Engineer: The residue that stands out in this site is an asparagine on a target strand, met by both a helix and a strand of our 92-residue minibinder. The target is the large ribosomal subunit protein mL53, from Neoptera.

Target sequence: MSLPFSGTKSKSAGLVSAIRKQTLLLNLKPVKKVSVKFDPFSQNAATARNFMYYLLSPKIIKTNPLCLVRNEVVNDRSESTIDVSLVNGESVLFKCQNLTVLEIFQQFNKHITPLAPKEEVTEILVTKTDKKKGGKR

Starting binder: QAPGPFTSEPLRVLLDFAAILPPGSEITVRMNAESAREFAEVYGALPEEEEYNGVRVYKITFTDPADLRRAIRRILERRGLDPDDPAFRPDQ

Here is the predicted structure of the unmutated complex.
């Protein structure tokens, strides 16, 4: 039986595992730019930082190395936000006051990741023996 | 709502944030005039004045997180503080 996290600021093993399951699904191909605004005095600054920590892992960045990362630091106690600008011209705004890191990645995978252009793997190598693509689509 | 000066604790939080960013990430820091002078002195950038949420602020854009980290470390050291204090590191 697993117990929920009980008031410490440490992440529990169950929470970290849940976040990692979500990050394994991420695809940044639909994303043109991620812009984070945070205030180091803000109570939700940790949410913005932790989001960027997981987002910028090498595996996830490889899905779109051209994705721009912009960071705005303020010192006025304003709300921390994460603004995801999409290649299609739309954007998604996450307000860190109302969302945990896990919830943000869940929403990302619900609304953004499916917009990946889902082009076939472009490594169409002339291989004589086999399958067209080594990976999944 | 007016920005206060960057005291040492928020600078340590910002240092940790900058440390997780890949090279080439842009970081724009908005601050009051006092902090802008402090950053300009250690980094050598000319702050841009702007209005942000109805308040006059000063902006410095760092085009590499390493530059921001270096600037913050210099400021903390000038204040007699240890930039590598482990109590500053957030939970991973």
């Amino acid at each position: 039986m697993s117990l929920p996290f009980s008031g410490t600021k440490s992440k529990s093993a169950g929470l970290v595992s849940a976040i990692r399951k979500q990050t394994l699904l991420l695809n940044l191909k639909p994303v043109k730019k991620v812009s984070v605004k945070f205030d180091p005095f803000s109570q939700n600054a940790a949410t913005a930082r932790n989001f960027m920590y997981y987002l910028l892992s090498p595996k996830i960045i490889k899905t779109n190395p051209l994705c721009l990362v912009r960071n705005e630091v303020v010192n006025d106690r304003s709300e921390s936000t994460i603004d995801v600008s999409l290649v299609n011209g739309e954007s998604v705004l996450f307000k860190c006051q109302n969302l945990t890191v896990l919830e943000i990645f869940q929403q990302f995978n619900k609304h953004i990741t499916p917009l990946a252009p889902k082009e076939e793997v472009t490594e169409i190598l002339v291989t004589k023996t086999d399958k067209k693509k080594g990976g999944k689509r | 709502q007016a920005p206060g000066p960057f005291t040492s604790e928020p600078l340590r939080v910002l240092l940790d944030f900058a440390a997780i960013l890949p090279p080439g990430s842009e970081i724009t820091v908005r601050m009051n005039a006092e902090s802008a002078r402090e950053f300009a002195e250690v980094y050598g950038a000319l702050p841009e004045e702007e209005e942000y949420n109805g308040v006059r602020v000063y902006k410095i854009t760092f085009t590499d997180p390493a530059d921001l980290r270096r600037a913050i470390r210099r400021i903390l050291e000038r204040r007699g503080l240890d930039p590598d204090d482990p109590a500053f590191r957030p939970d991973q």

Analyst: That asparagine is N71. The binder's first strand pairs with the target's backbone at N71 and V73, its first helix lies across target P40, F38 and R49, and its N-terminal loop holds target N75. Every structure and binding effect we discuss is a computed prediction, with nothing measured.

Engineer: Is Y52E, on the binder's second strand, favourable or unfavourable for binding?

Analyst: Neither; it is predicted to be neutral. The tyrosine rests against target V74, while glutamate finds no lasting partner, so that contact seems to be worth little. The starting design remains the incumbent.

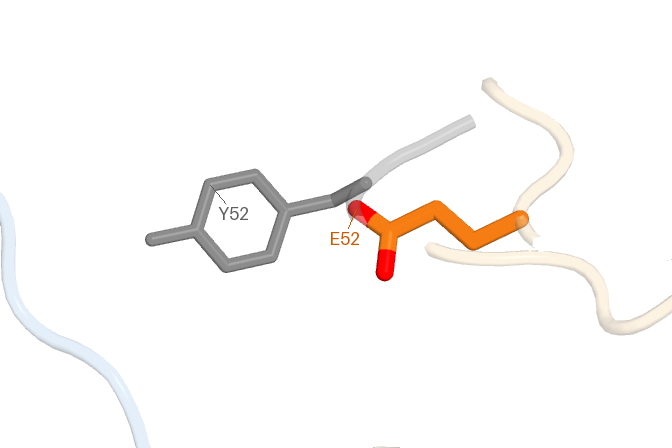
Y52E with the old binder laid onto the new pose, old side chain gray and new orange; target residues, blue in these close-ups, are too distant to be drawn. The close-ups each come from a single predicted structure, whose polar contacts are dashed; the text counts only contacts that most of the models share.

Engineer: Does F17W, in the first helix, cost us anything?

Analyst: No, predicted binding holds. Tryptophan meets the same target residues as phenylalanine: F38, R49, M52 and N71. The pocket apparently accepts a larger ring without rewarding it, so we keep F17.

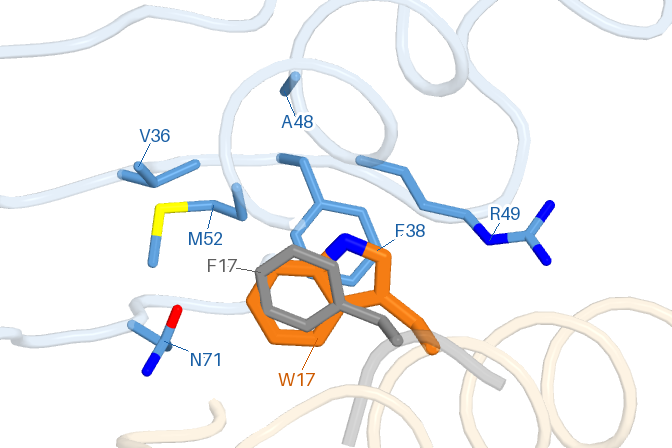
F17W among target V36, F38, A48, R49, M52 and N71.

Engineer: Does L14Y/S25R, in the first helix and first strand, retain less affinity than the incumbent?

Analyst: Yes, far less is predicted, and we drop it. Binder L14 sits against target F38 and V73, and S25 only grazes target N71. The variant has no reliable placement, so its contacts are unknown. Tyrosine may crowd a hydrophobic spot suited to leucine, but the arginine could also be responsible.

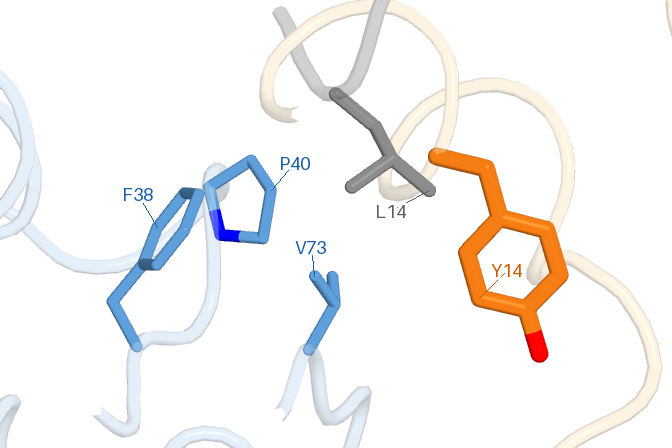
L14Y beside target F38, P40 and V73.

Engineer: How does D91E, in the binder's C-terminal loop, affect binding?

Analyst: It looks neutral in the prediction. Neither acid stays in touch with the target, so an extra methylene has little to act on. The incumbent stands.

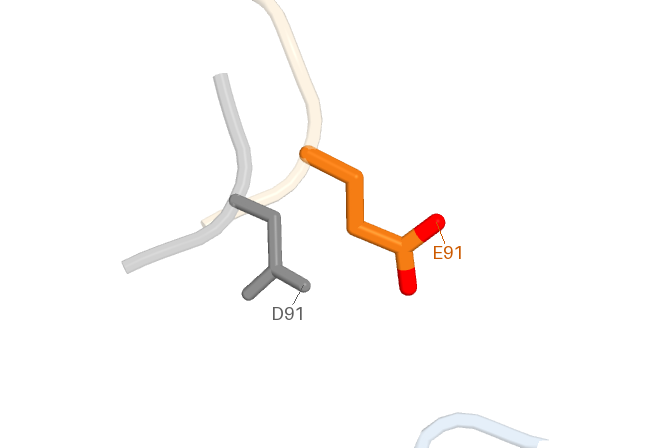
D91E with the old binder laid onto the new pose and no target residue near enough to draw.

Engineer: Do we lose any binding with E26D/T28N, both on the first strand?

Analyst: No, the design gains predicted binding and becomes the incumbent. Binder N28 keeps threonine's backbone hydrogen bonds to target N71 and V73, and now lies against target E72 and hydrogen-bonds to it. The shorter D26 keeps a backbone hydrogen bond to N71 but gives up the salt bridge with target R70. The new amide contact may outweigh that loss, though neither edit appears alone here.

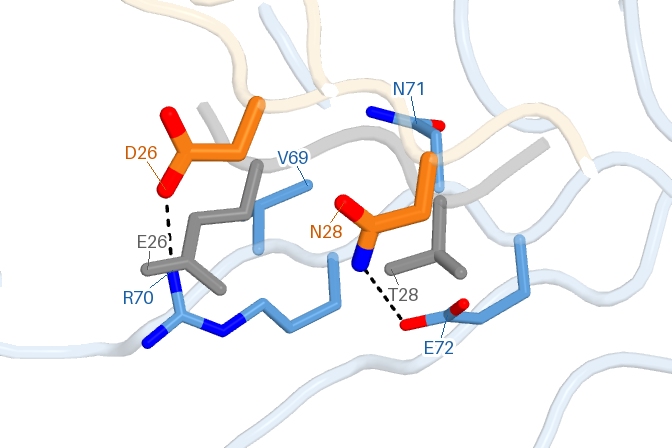
E26D/T28N alongside target V69, R70, N71 and E72.

Engineer: Does V29I, on the same strand, retain less affinity?

Analyst: Yes, its predicted affinity is lower, so valine stays. Both side chains touch target V73. Elsewhere, binder R30 gains contact with target V74, while binder P10 leaves target P40. The extra carbon may nudge the helix out of place, though the local contact explains nothing.

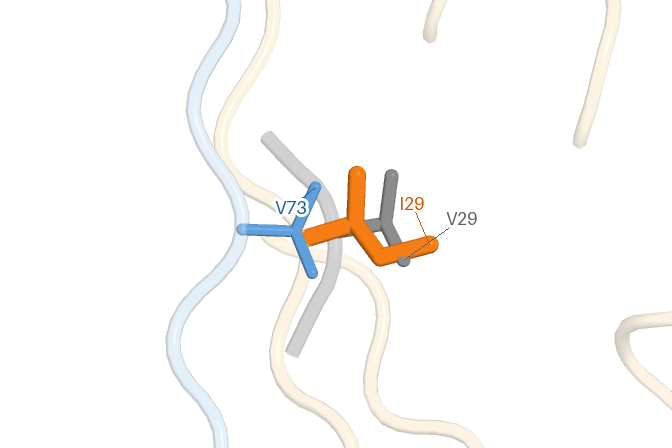
V29I next to target V73.

Engineer: Is Y52F favourable or unfavourable?

Analyst: Neither, by the prediction. Without the hydroxyl, the binder's ring no longer rests on target V74 and only brushes target D76. That contact again seems dispensable, and the incumbent is unchanged.

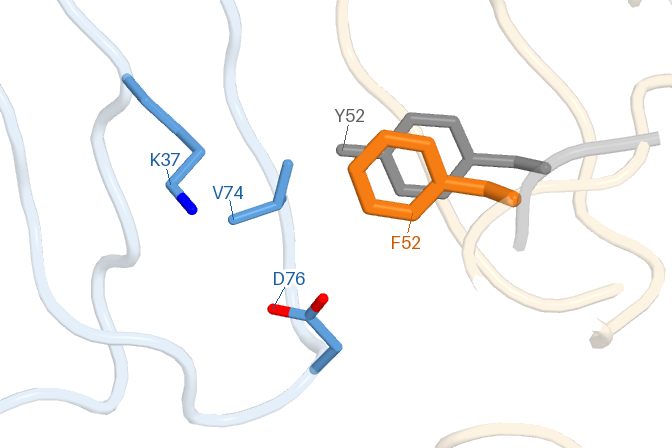
Y52F near target K37, V74 and D76.

Engineer: Is there a cost to Y52R?

Analyst: None is predicted. Arginine loses target V74 and forms no stable contact in its place. An acid, a base and a plain ring all fare alike here, which suggests a peripheral position. We keep the tyrosine.

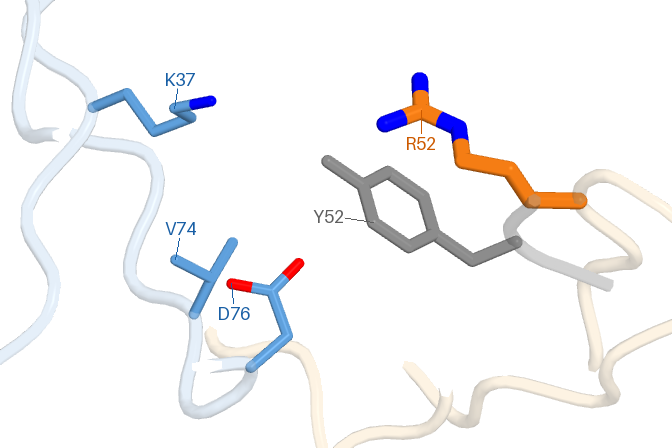
Y52R near target K37, V74 and D76.

Engineer: Does P10E/D26E/R30Y, spanning the first helix and first strand, hold less affinity than the incumbent?

Analyst: Yes, it is predicted to hold less and is set aside. Binder E10 keeps target F41 but loses P40, and brings a negative charge close to target D39. E26 restores the salt bridge with target R70. Y30 trades arginine's salt bridge with target E72 for a hydrogen bond, and lies against E72 and V74. Binder V13 and L14 also lose target F38, and Y52 loses V74. Charge repulsion and a loosened helix are plausible causes, but the edits cannot be separated.

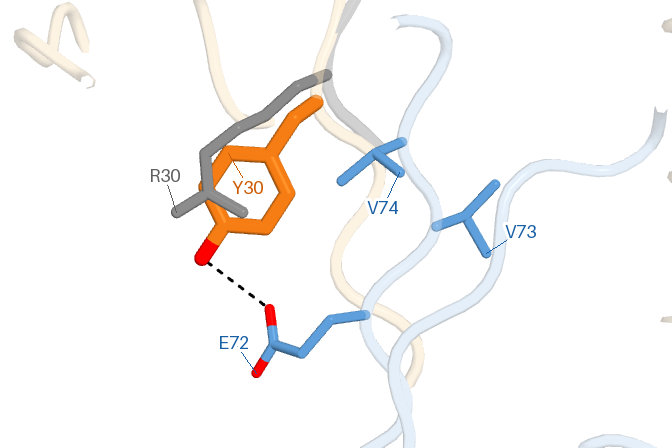
R30Y beside target E72, V73 and V74.

Engineer: Which way does P22F/R30Q go, with one edit in the loop after the first helix and one on the strand?

Analyst: Neither way; it is modelled as neutral and is not carried forward. Phenylalanine touches target L56 just as proline does. Glutamine keeps the backbone bond to target V73 but loses the E72 salt bridge. Binder N28's hydrogen bond to E72 also goes, as do V13's contact with target F38 and Y52's with V74. The polar links to E72 seem expendable, unless phenylalanine compensates.

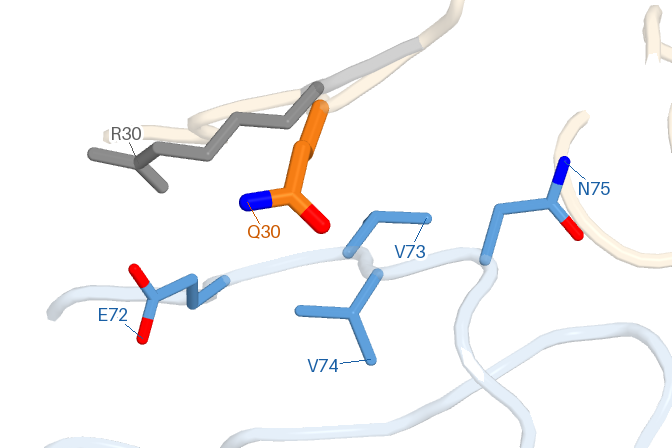
R30Q beside target E72, V73, V74 and N75.

Engineer: Does F17Y/S25I/R30V, in the first helix and first strand, cost us anything?

Analyst: No, predicted binding improves, and this is the new incumbent. Binder Y17 keeps the ring against target F38, R49 and N71, regains M52, and adds a hydrogen bond to N71. I25 reaches the hydrophobic target residues L56 and V69, where serine only skims N71. V30, a residue well suited to strands, keeps the backbone bond to target V73 and leans on E72 without a salt bridge. Binder F6 picks up V73, while N28 loses E72 and Y52 loses V74. Any of the three edits could contribute.

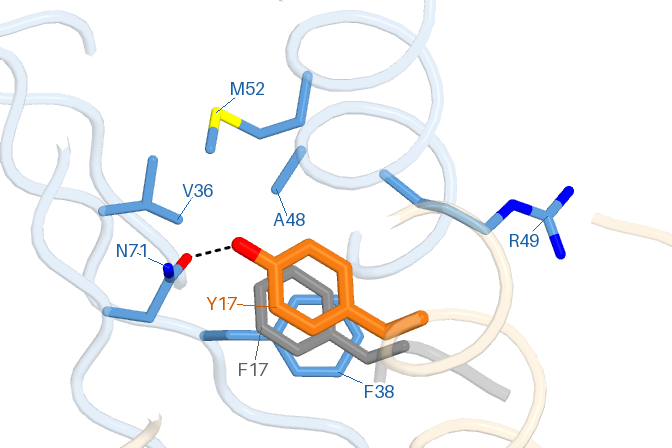
F17Y among target V36, F38, A48, R49, M52 and N71.

Engineer: Does G4Y, in the N-terminal loop, retain less affinity?

Analyst: No, it is expected to hold more, and it takes over as incumbent. Glycine offers only backbone hydrogen bonds to target N75. Tyrosine keeps them and lays its side chain against target N75 and R77, although binder F6 loses target V73. Aromatic rings sit well against amides and arginines, so the added surface probably explains the gain.

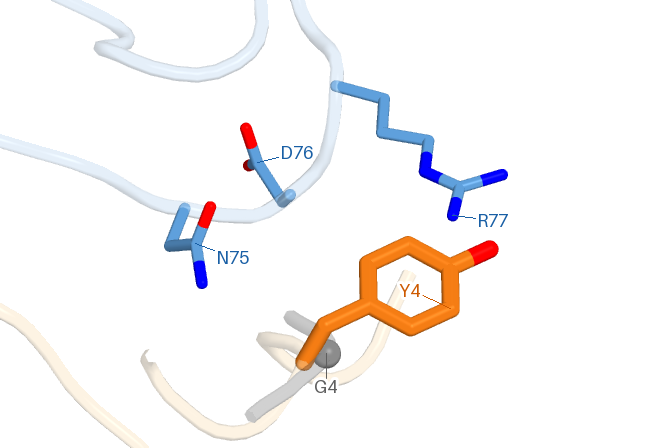
G4Y beside target N75, D76 and R77.

Engineer: Is I27N, on the first strand, favourable or unfavourable?

Analyst: Strongly unfavourable in the prediction, so isoleucine stays. Asparagine replaces close packing on target N71 with a hydrogen bond, and the binder shifts. Binder Y17 loses its own bond to N71, P10 leaves target P40, and L14 leaves target V73. New contacts from binder V13, Y17 and I20 to target F41, P40 and R49, respectively, do not make up for it. Isoleucine's nonpolar bulk seems to seat the helix and strand together, even beside a polar partner.

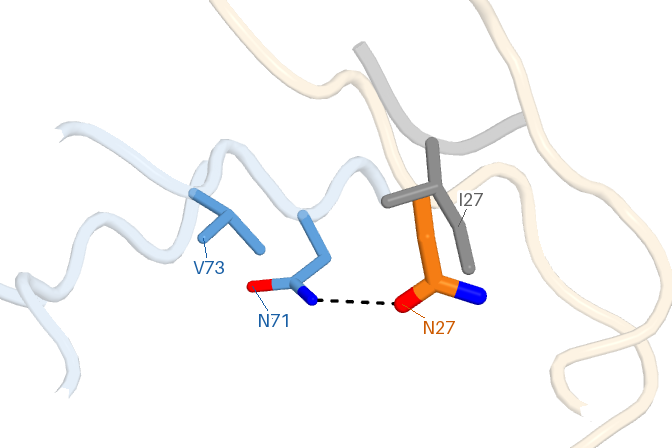
I27N next to target N71 and V73.

Engineer: Does D26E, one residue earlier, cost any binding?

Analyst: No, it brings a predicted gain and becomes the incumbent. Both acids make a backbone hydrogen bond to target N71, but the longer glutamate also lies along target R70 and forms a salt bridge. This suggests that E26D/T28N improves despite its aspartate, although the surrounding residues differ.

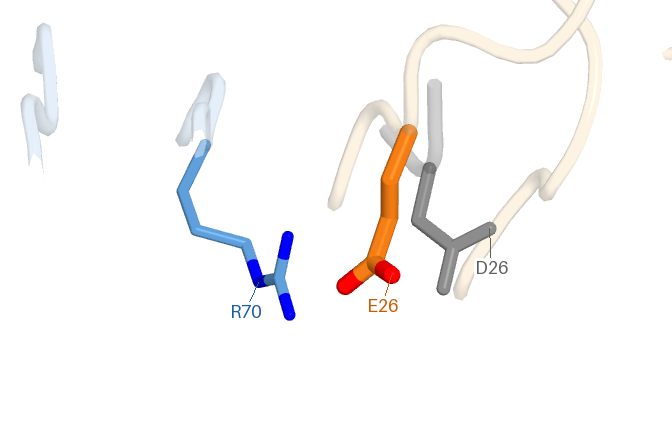
D26E beside target R70.

Engineer: Does E9V, in the first helix, leave us with less affinity?

Analyst: No, predicted affinity is about the same. Glutamate is only just within reach of target F41, and the shorter valine makes no lasting contact. With so little at stake, we keep E9.

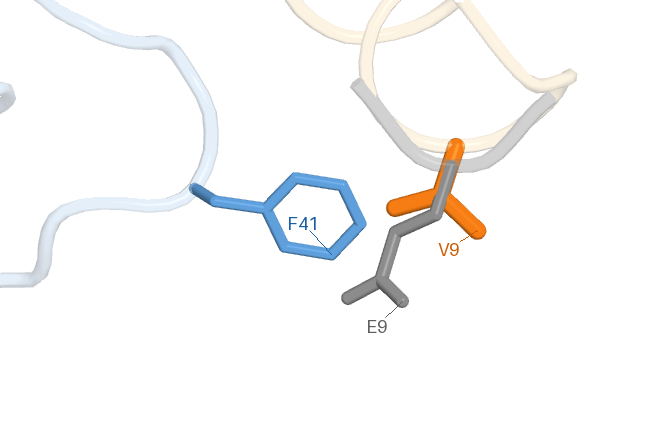
E9V near target F41.

Engineer: Is F6W/P22R, in the loops on either side of that helix, favourable or unfavourable?

Analyst: It is predicted to be strongly unfavourable and is discarded. Binder F6 lies against target N75 and P22 against target L56, but the variant yields no trustworthy pose. Tryptophan may be too bulky, or arginine may suit the leucine poorly; the contacts cannot tell us which.

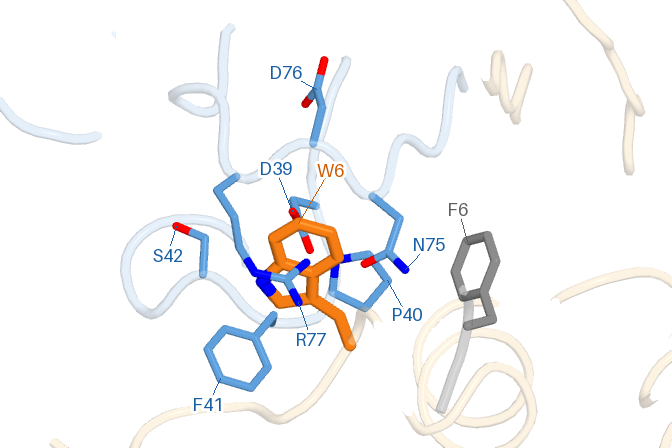
F6W laid onto the earlier design's pose, near target D39, P40, F41, S42, N75, D76 and R77.

Engineer: Which design is best overall, and what does this target want from a binder?

Analyst: The incumbent, which differs from the start by G4Y/F17Y/S25I/T28N/R30V. Its predicted binding is far better, and its interface is modelled with confidence.

Final binder: QAPYPFTSEPLRVLLDYAAILPPGIEINVVMNAESAREFAEVYGALPEEEEYNGVRVYKITFTDPADLRRAIRRILERRGLDPDDPAFRPDQ

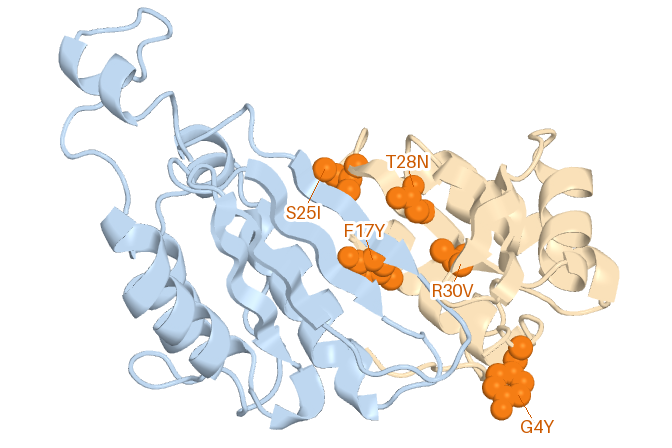
The final complex, with the target pale blue, the binder pale orange and side chains that differ from the start as orange spheres.

Analyst: The predictions favor a binder strand paired with target N71 and V73, with glutamate at 26 to reach target R70, nonpolar isoleucine at 27 and compact valine at 29. They favor tyrosine at binder position 4 against target N75 and R77, and an aromatic at 17 between target F38, R49, M52 and N71, where tyrosine adds a hydrogen bond. Binder Y17, I25, N28 and V30 are supported only in combination, and I25's contacts do not persist in the final model. Binder P10 and L14 supply nonpolar contact with target P40, F38 and V73, while positions 9, 52 and 91 look indifferent to the edits tried.

The predictions argue against asparagine at binder position 27, isoleucine at 29 and the shorter acid at 26. Less certainly, since these come with other edits, they discourage an acid at 10 near target D39, larger side chains at 6 and 14, and arginine at 22 or 25 near target L56.